The target is a small UPF0033 domain-containing protein. Its binding site is mostly helical, with a nonpolar patch bordered by charged side chains and a few loop residues.

Target sequence: MAEANEELDVRGLNCPQPILRLRVGLKKIKPGQVLQVIATDPGSTRDIMTFCEQTDNTLLSSSQEAGNYIFFIQKD

Starting binder, a 69-residue miniprotein: RRRRRFRARIRRIAAAAIRSGGGNAEDIIIDILRHSPDPDFVIEFLEVIDEQIDDDDFERFFSRFLRAQ

Co-folded model of the target and the binder:
Amino acid sequence: MAEANEELDVRGLNCPQPILRLRVGLKKIKPGQVLQVIATDPGSTRDIMTFCEQTDNTLLSSSQEAGNYIFFIQKD
Amino acid sequence: RRRRRFRARIRRIAAAAIRSGGGNAEDIIIDILRHSPDPDFVIEFLEVIDEQIDDDDFERFFSRFLRAQ
Repeated sequence: MAEANEELDVRGLNCPQPILRLRVGLKKIKPGQVLQVIATDPGSTRDIMTFCEQTDNTLLSSSQEAGNYIFFIQKD
Repeated sequence: RRRRRFRARIRRIAAAAIRSGGGNAEDIIIDILRHSPDPDFVIEFLEVIDEQIDDDDFERFFSRFLRAQ
């Protein structure tokens, strides 16, 4: 199971809230640290992938558990 | 390319919104976000805003919108 330095819960939120909160959450960690994101919007996987492609952040893993979408994003 | 022109347009919109200044800039930026459901636009728009304000101000700038949930 991957380890995260911080957790961000955006369950129940839709665009643009998850992306906005993701940017805020990443500001609270240092380069190299990992943020776990939990979402319910089925579009989240594509949006998170696009975000990481457009920024200097690495999507380490993407999975689904019990209707939730789980992401681990490394800052930097 | 279309992606570069898209980004350039977004950068101009974001810069103009920030330059509008005072207490009006936040409302303009939030209104733009509410009316643009396109994640690609949102991602680039927020990147440009993030470049224009420091990290401490970013969360404060959007505080009203973040609390609307």

At the start, binder helix 3 lays V42, I43 and L46 across the surface around target I19, while helix 4 gathers F58, F62, F65 and L66 around target L20. Binder D50, D55 and E59 form salt bridges along the basic edge made by target R23, K27 and K28. All structures and binding effects here are computed, not measured, and may be mistaken. Each step edits the binder and is compared with the best design so far.

## Step 1: position 42

What does V42M do in helix 3? It is predicted to leave binding about the same. The longer methionine keeps valine's contacts with target C15, P16 and I19 and also reaches D47, while binder I43 loses touch with target I19. Gains and losses may cancel, and the edit is not kept.

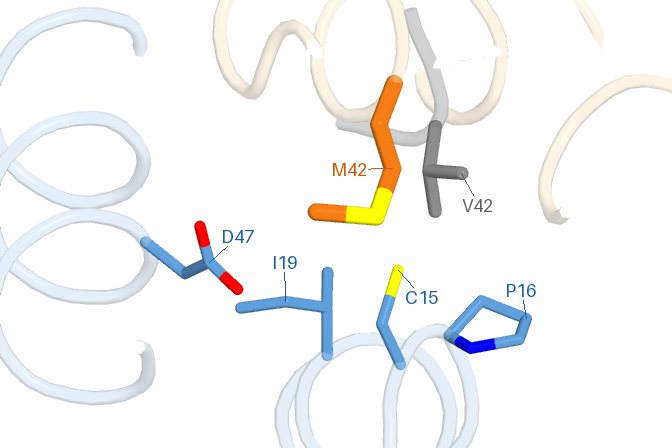
V42M beside target C15, P16, I19 and D47, with the old side chain gray, the new one orange and target residues blue. The close-ups each come from a single predicted structure, whose polar contacts are dashed; the text goes by what most predictions agree on, which may be fewer bonds.

## Step 2: positions 47, 59 and 69

How do E47Q, E59I and Q69S fare together? They are expected to reduce affinity sharply and are dropped. No reliable bound arrangement emerges. Binder E47 only grazes the target and Q69 has no steady contact, so losing the salt bridge from E59 to target K28 is a plausible cause, though it is not isolated.

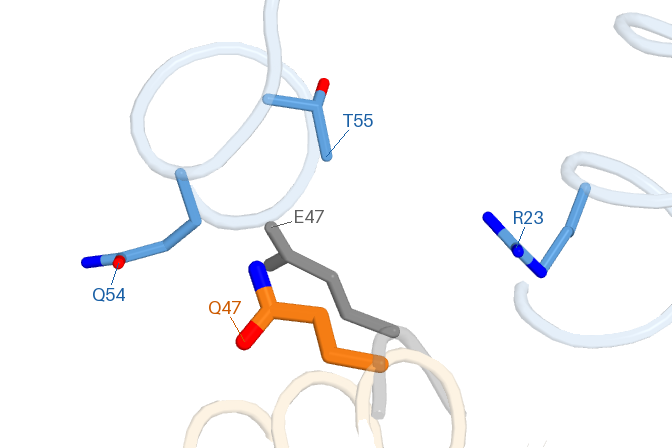
E47Q near target R23, Q54 and T55.

## Step 3: position 39

What follows from P39R in helix 3? This edit is predicted to strengthen binding. Proline simply rests against target D47, whereas arginine forms salt bridges with target D41 and D47 and lies against G43. A long, positive side chain appears to suit this acidic corner, even though some packing elsewhere along helix 3 is lost. P39R is carried forward.

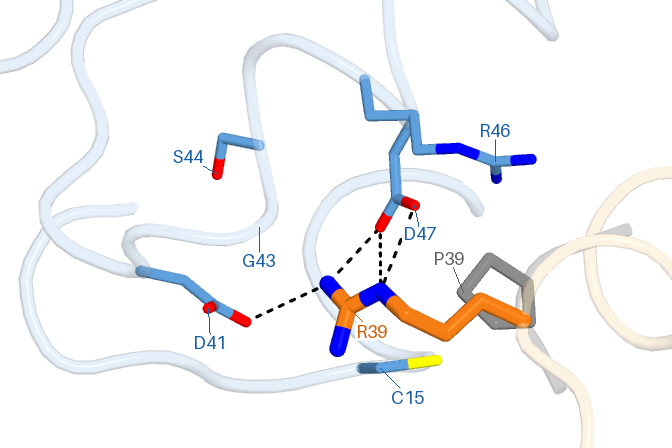
P39R with target D41, G43, D47 and their neighbours.

## Step 4: positions 39, 40 and 43

What if R39N, D40Q and I43Y are combined? They are predicted to impair binding severely and are discarded. The binder cannot be placed with confidence. Neutral amides cannot reproduce the salt bridges from binder R39 to target D41 and D47, or from binder D40 to target R46. Tyrosine may also crowd the space by target I19 and T50.

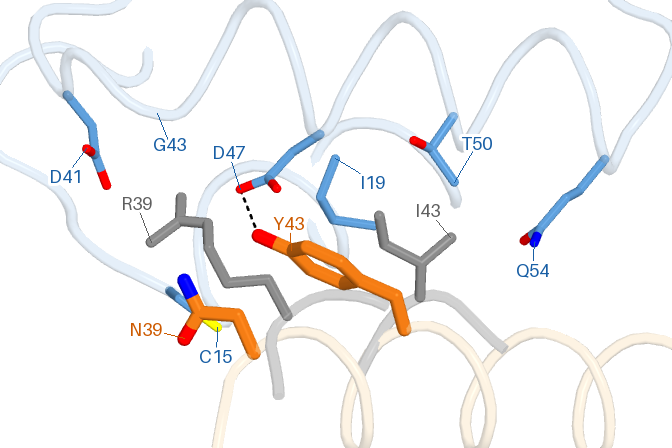
I43Y and R39N among target I19, D41, D47 and T50.

## Step 5: positions 42, 43 and 65

How does V42M do alongside I43L and F65Y? The trio is expected to enhance affinity, and all three edits are kept. M42 reaches target I19, which valine no longer touches in this background. L43 stays on target I19 and T50 and adds a backbone hydrogen bond to Q54, while Y65 still covers target Q17 and L20. V42M alone made little difference earlier, so the gain may depend on its companions or on the changed background.

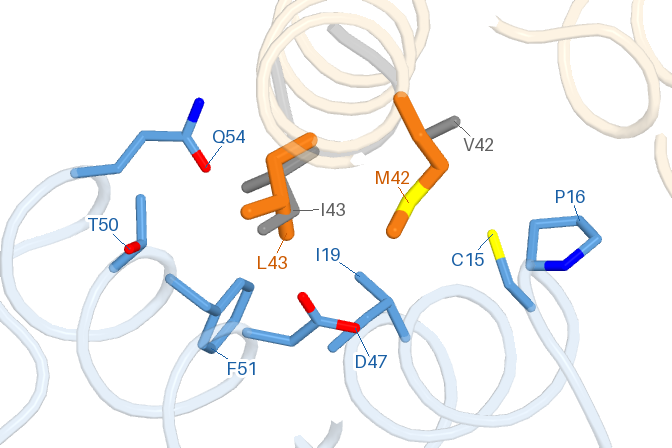
I43L and V42M facing target C15, P16, I19, T50 and Q54.

## Step 6: positions 40, 44 and 59

What comes of D40E, E44Q and E59V? They are predicted to weaken binding and are not kept. Each gives up a polar link: binder 40 loses its salt bridge to target R46, 44 its hydrogen bond to target Q54, and 59 its salt bridge to target K28. Binder R39 also parts from target D41 and sits near the like charge of target R46. Any of these could contribute.

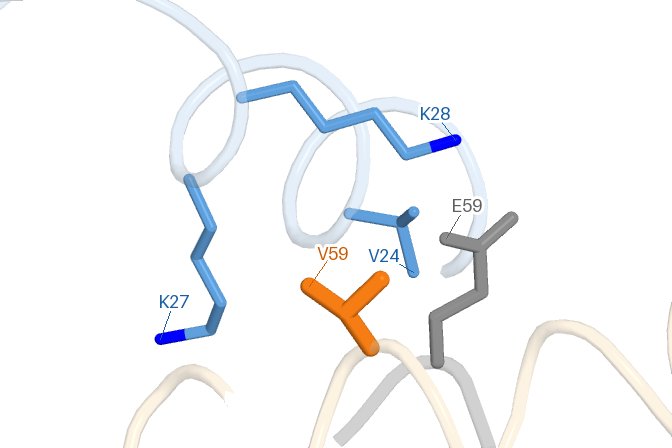
E59V next to target V24, K27 and K28.

## Step 7: positions 39, 47, 58 and 62

Where do R39D, E47R, F58M and F62V lead? They are expected to reduce affinity greatly and are set aside. With no trustworthy complex to inspect, the old contacts suggest repulsion: D39 would face target D41 and D47, and R47 would face target R23. The other edits remove aromatic rings from beside target L20.

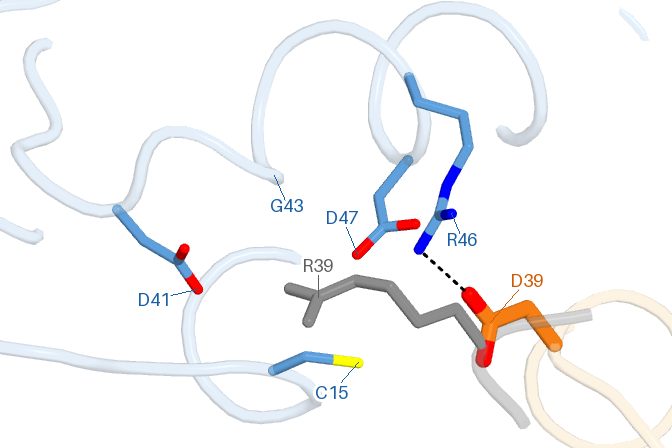
R39D near target D41, G43, R46 and D47.

## Step 8: positions 42, 46 and 66

What is the effect of M42Y, L46W and L66S? The set is predicted to weaken binding substantially and is dropped. The binder docks differently: Y42 lies against target T50, F51 and Q54, where methionine met C15, P16 and I19. W46 spreads onto target R23 and F51, and S66 lets go of target L20 and R21. The large rings may not fit the earlier arrangement.

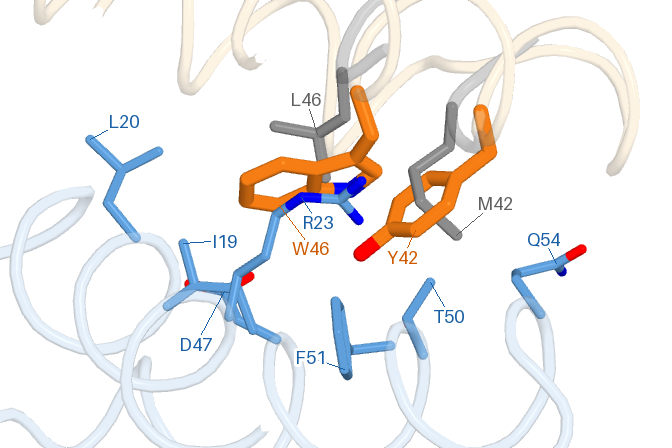
M42Y and L46W with target I19, L20, T50 and F51, the old binder overlaid on the new pose.

## Step 9: position 26

Does E26V in helix 2 matter? It is predicted to impair binding, so glutamate stays. Neither side chain makes steady contact with the target, and the interface offers no explanation.

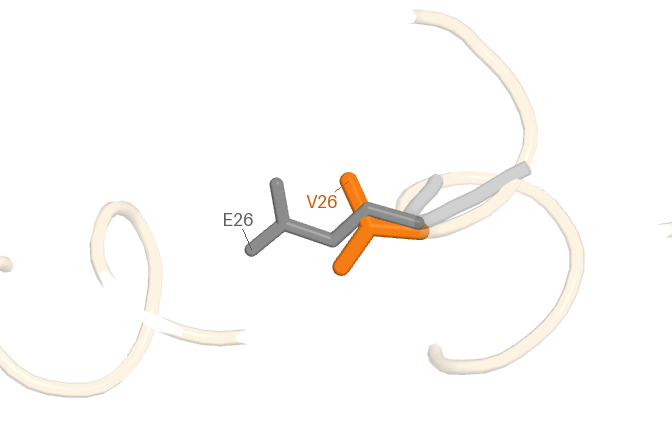
E26V, with no target residue close enough to draw.

## Step 10: positions 33, 39, 55 and 66

How does the design respond to L33M, R39Y, D55E and L66W? These edits are expected to reduce affinity markedly and are left behind. No dependable placement is found. Tyrosine lacks the charge that pairs binder R39 with target D41 and D47, and tryptophan may be too bulky beside target L20 and R21, but the effects cannot be separated.

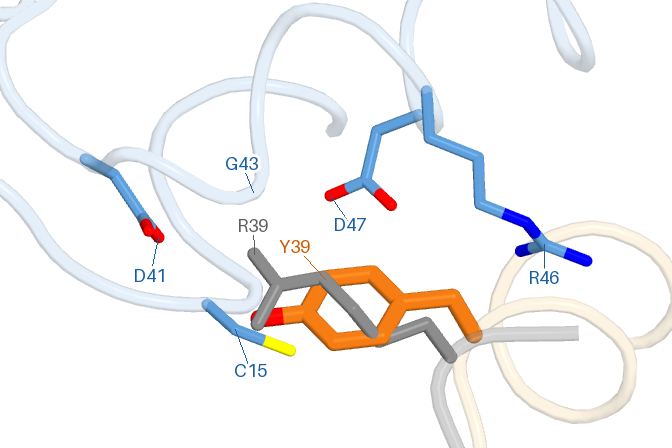
R39Y overlaid on the earlier design's pose, near target D41, G43 and D47.

## Step 11: positions 21, 37 and 53

What about G21A in helix 1, with P37R and I53L in loops? They are predicted to weaken binding greatly and are not kept. None of these positions touches the target steadily, before or after. Binder M42 loses target I19 and binder L43 loses target T50, which could reflect a change in the binder's shape, as glycine and proline both influence backbone geometry. The contacts hardly account for so large an effect.

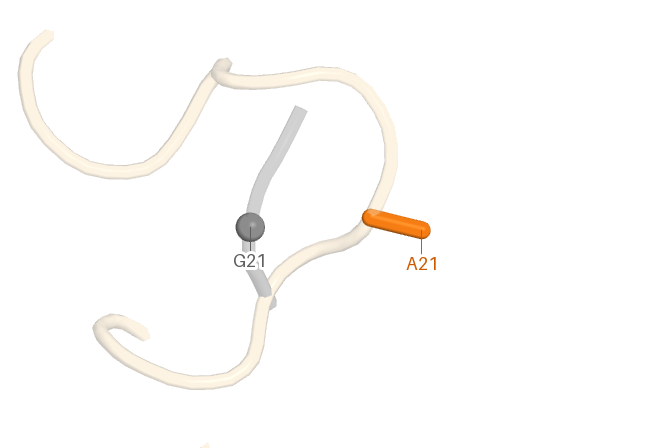
G21A, with no target residue within drawing range.

## Step 12: positions 39, 40 and 59

What happens with R39K, D40E and E59R? The combination is predicted to impair binding heavily and is discarded. K39 keeps the salt bridge to target D47 but misses D41 and sits close to the positive target R46. E40 again fails to pair with target R46, and R59 cannot form a salt bridge with target K28. At binder 39 and 40, side-chain shape seems to matter as well as charge.

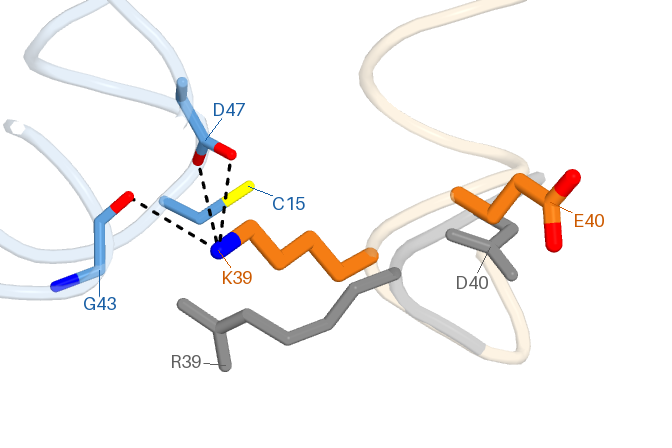
R39K and D40E by target C15, G43 and D47, the old binder overlaid on the new pose.

## Step 13: positions 40, 62, 65 and 66

How do D40E, F62V, Y65L and L66T work out? They are expected to reduce affinity steeply, and none is retained. V62 touches target L20 and V24, and T66 hydrogen bonds to target Q17 but leaves L20 and R21. L65 loses target Q17, and the salt bridges from binder 39 to target D41 and from binder 40 to target R46 disappear. The cost may be spread over both helices.

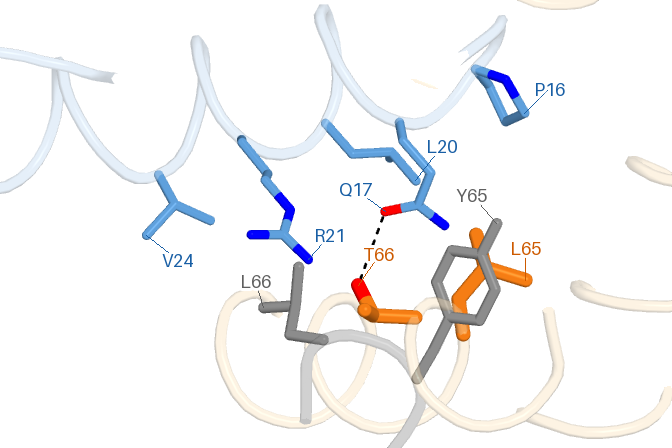
L66T and Y65L around target Q17, L20 and R21.

## Step 14: positions 46, 50 and 66

What do L46M, D50S and L66V bring? They are predicted to weaken binding severely and are dropped. The bound position becomes uncertain. Serine cannot replace the charge that links binder D50 to target R23 and K27, and replacing both leucines may disturb the packing around target L20.

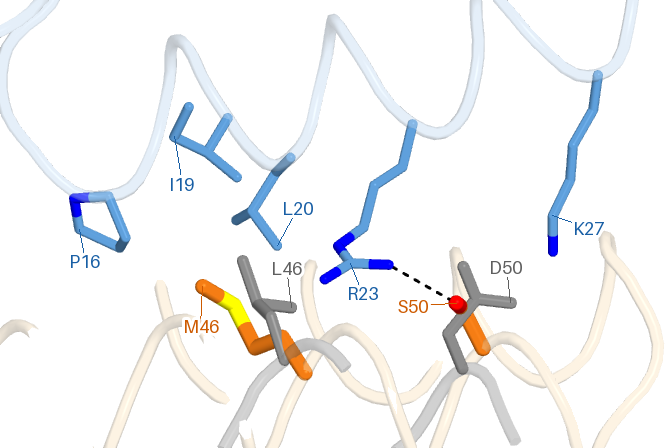
L46M and D50S beside target I19, L20, R23 and K27.

## Step 15: positions 10, 54, 62 and 66

What results from I10V, D54S, F62V and L66D? They are predicted to improve binding, and all four are carried forward. D66 trades leucine's packing for a salt bridge with target R21 and a hydrogen bond to Q17. V62 touches target V24 as well as L20, and binder F61 now meets target L20 while binder F58 leaves it. V10 and S54 have no steady target contact.

The new charge pair is an appealing explanation, since the sets with neutral replacements at binder 66 all fared poorly, but no variant tests it alone.

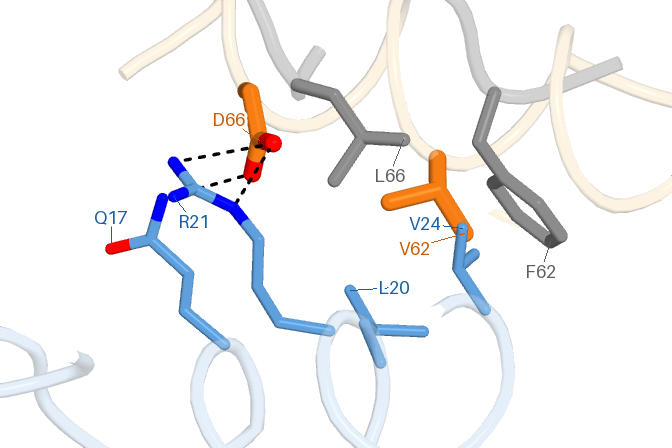
L66D and F62V with target Q17, L20, R21 and V24.

## Step 16: positions 44, 47, 50 and 65

How do E44K, E47A, D50N and Y65L compare? They are expected to reduce affinity drastically and are not adopted. No convincing complex is obtained. The edits remove the acids that hydrogen bond to target Q54 and pair with target R23, along with the ring covering target P16, Q17 and L20. A poorer charge match to the basic edge probably contributes.

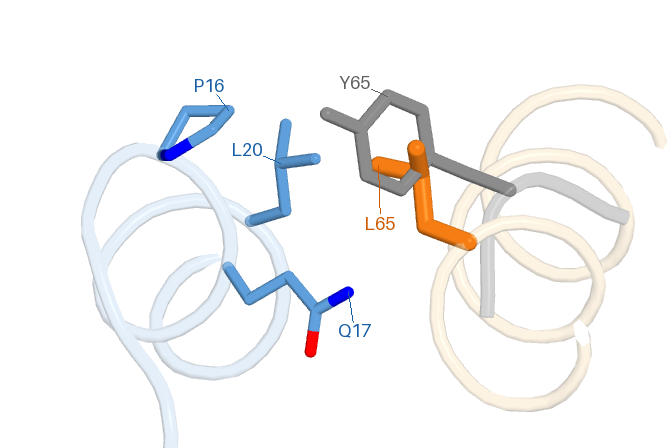
Y65L next to target P16, Q17 and L20.

## Step 17: position 32

What does I32A do in helix 2? It is predicted to impair binding, so isoleucine stays. Neither residue has a steady target contact to explain this. Alanine might support the binder's own fold less well, but that is conjecture.

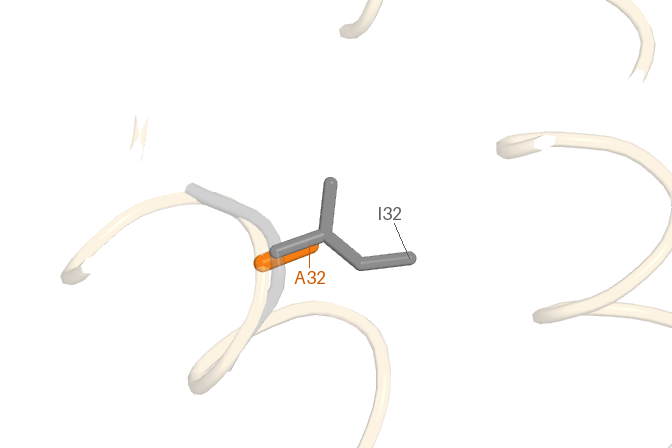
I32A, with no target residue near enough to show.

## What the target wants

The best design overall comes from step 15 and carries I10V, P39R, V42M, I43L, D54S, F62V, F65Y and L66D. It is predicted to bind far more strongly than the start, with a confidently modelled interface.

Final sequence: RRRRRFRARVRRIAAAAIRSGGGNAEDIIIDILRHSPDRDFMLEFLEVIDEQISDDDFERFVSRYDRAQ

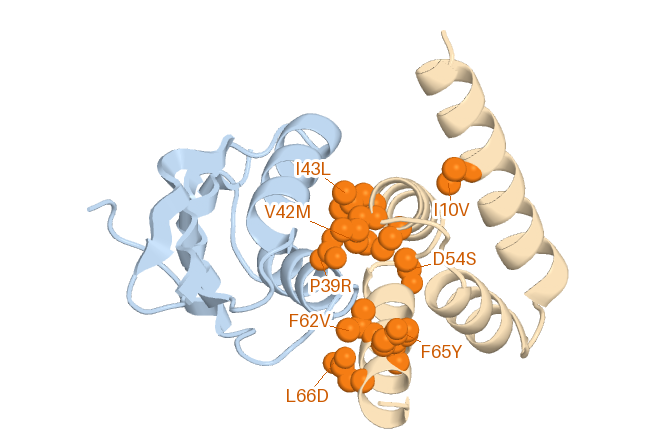
The whole final complex, with the target pale blue, the binder pale orange and side chains that differ from the start as orange spheres.

The predictions favor a nonpolar centre supplied by binder helices 3 and 4. Aliphatic M42, L43 and L46 surround target I19, while binder F58, F61, V62 and Y65 cover the stretch around target L20 and V24.

Around that centre, they favor matched charges. Binder 39 does best as arginine, reaching target D41 and D47, and binder 40 as aspartate, pairing with target R46. Acids at binder 47, 50, 55, 59 and 66 meet the basic run of target R21, R23, K27 and K28, and binder E44 hydrogen bonds to target Q54.

The predictions discourage neutralizing or reversing those charges, placing large aromatic rings at binder 42, 43 or 46, and trading the ring at 65 for leucine. Even R39K and D40E appear only in designs expected to bind more weakly. Most of these lessons come from grouped edits and remain tentative for any single position. Binder E26 and I32 are also best left alone, since editing either is predicted to weaken binding despite their lack of steady target contact.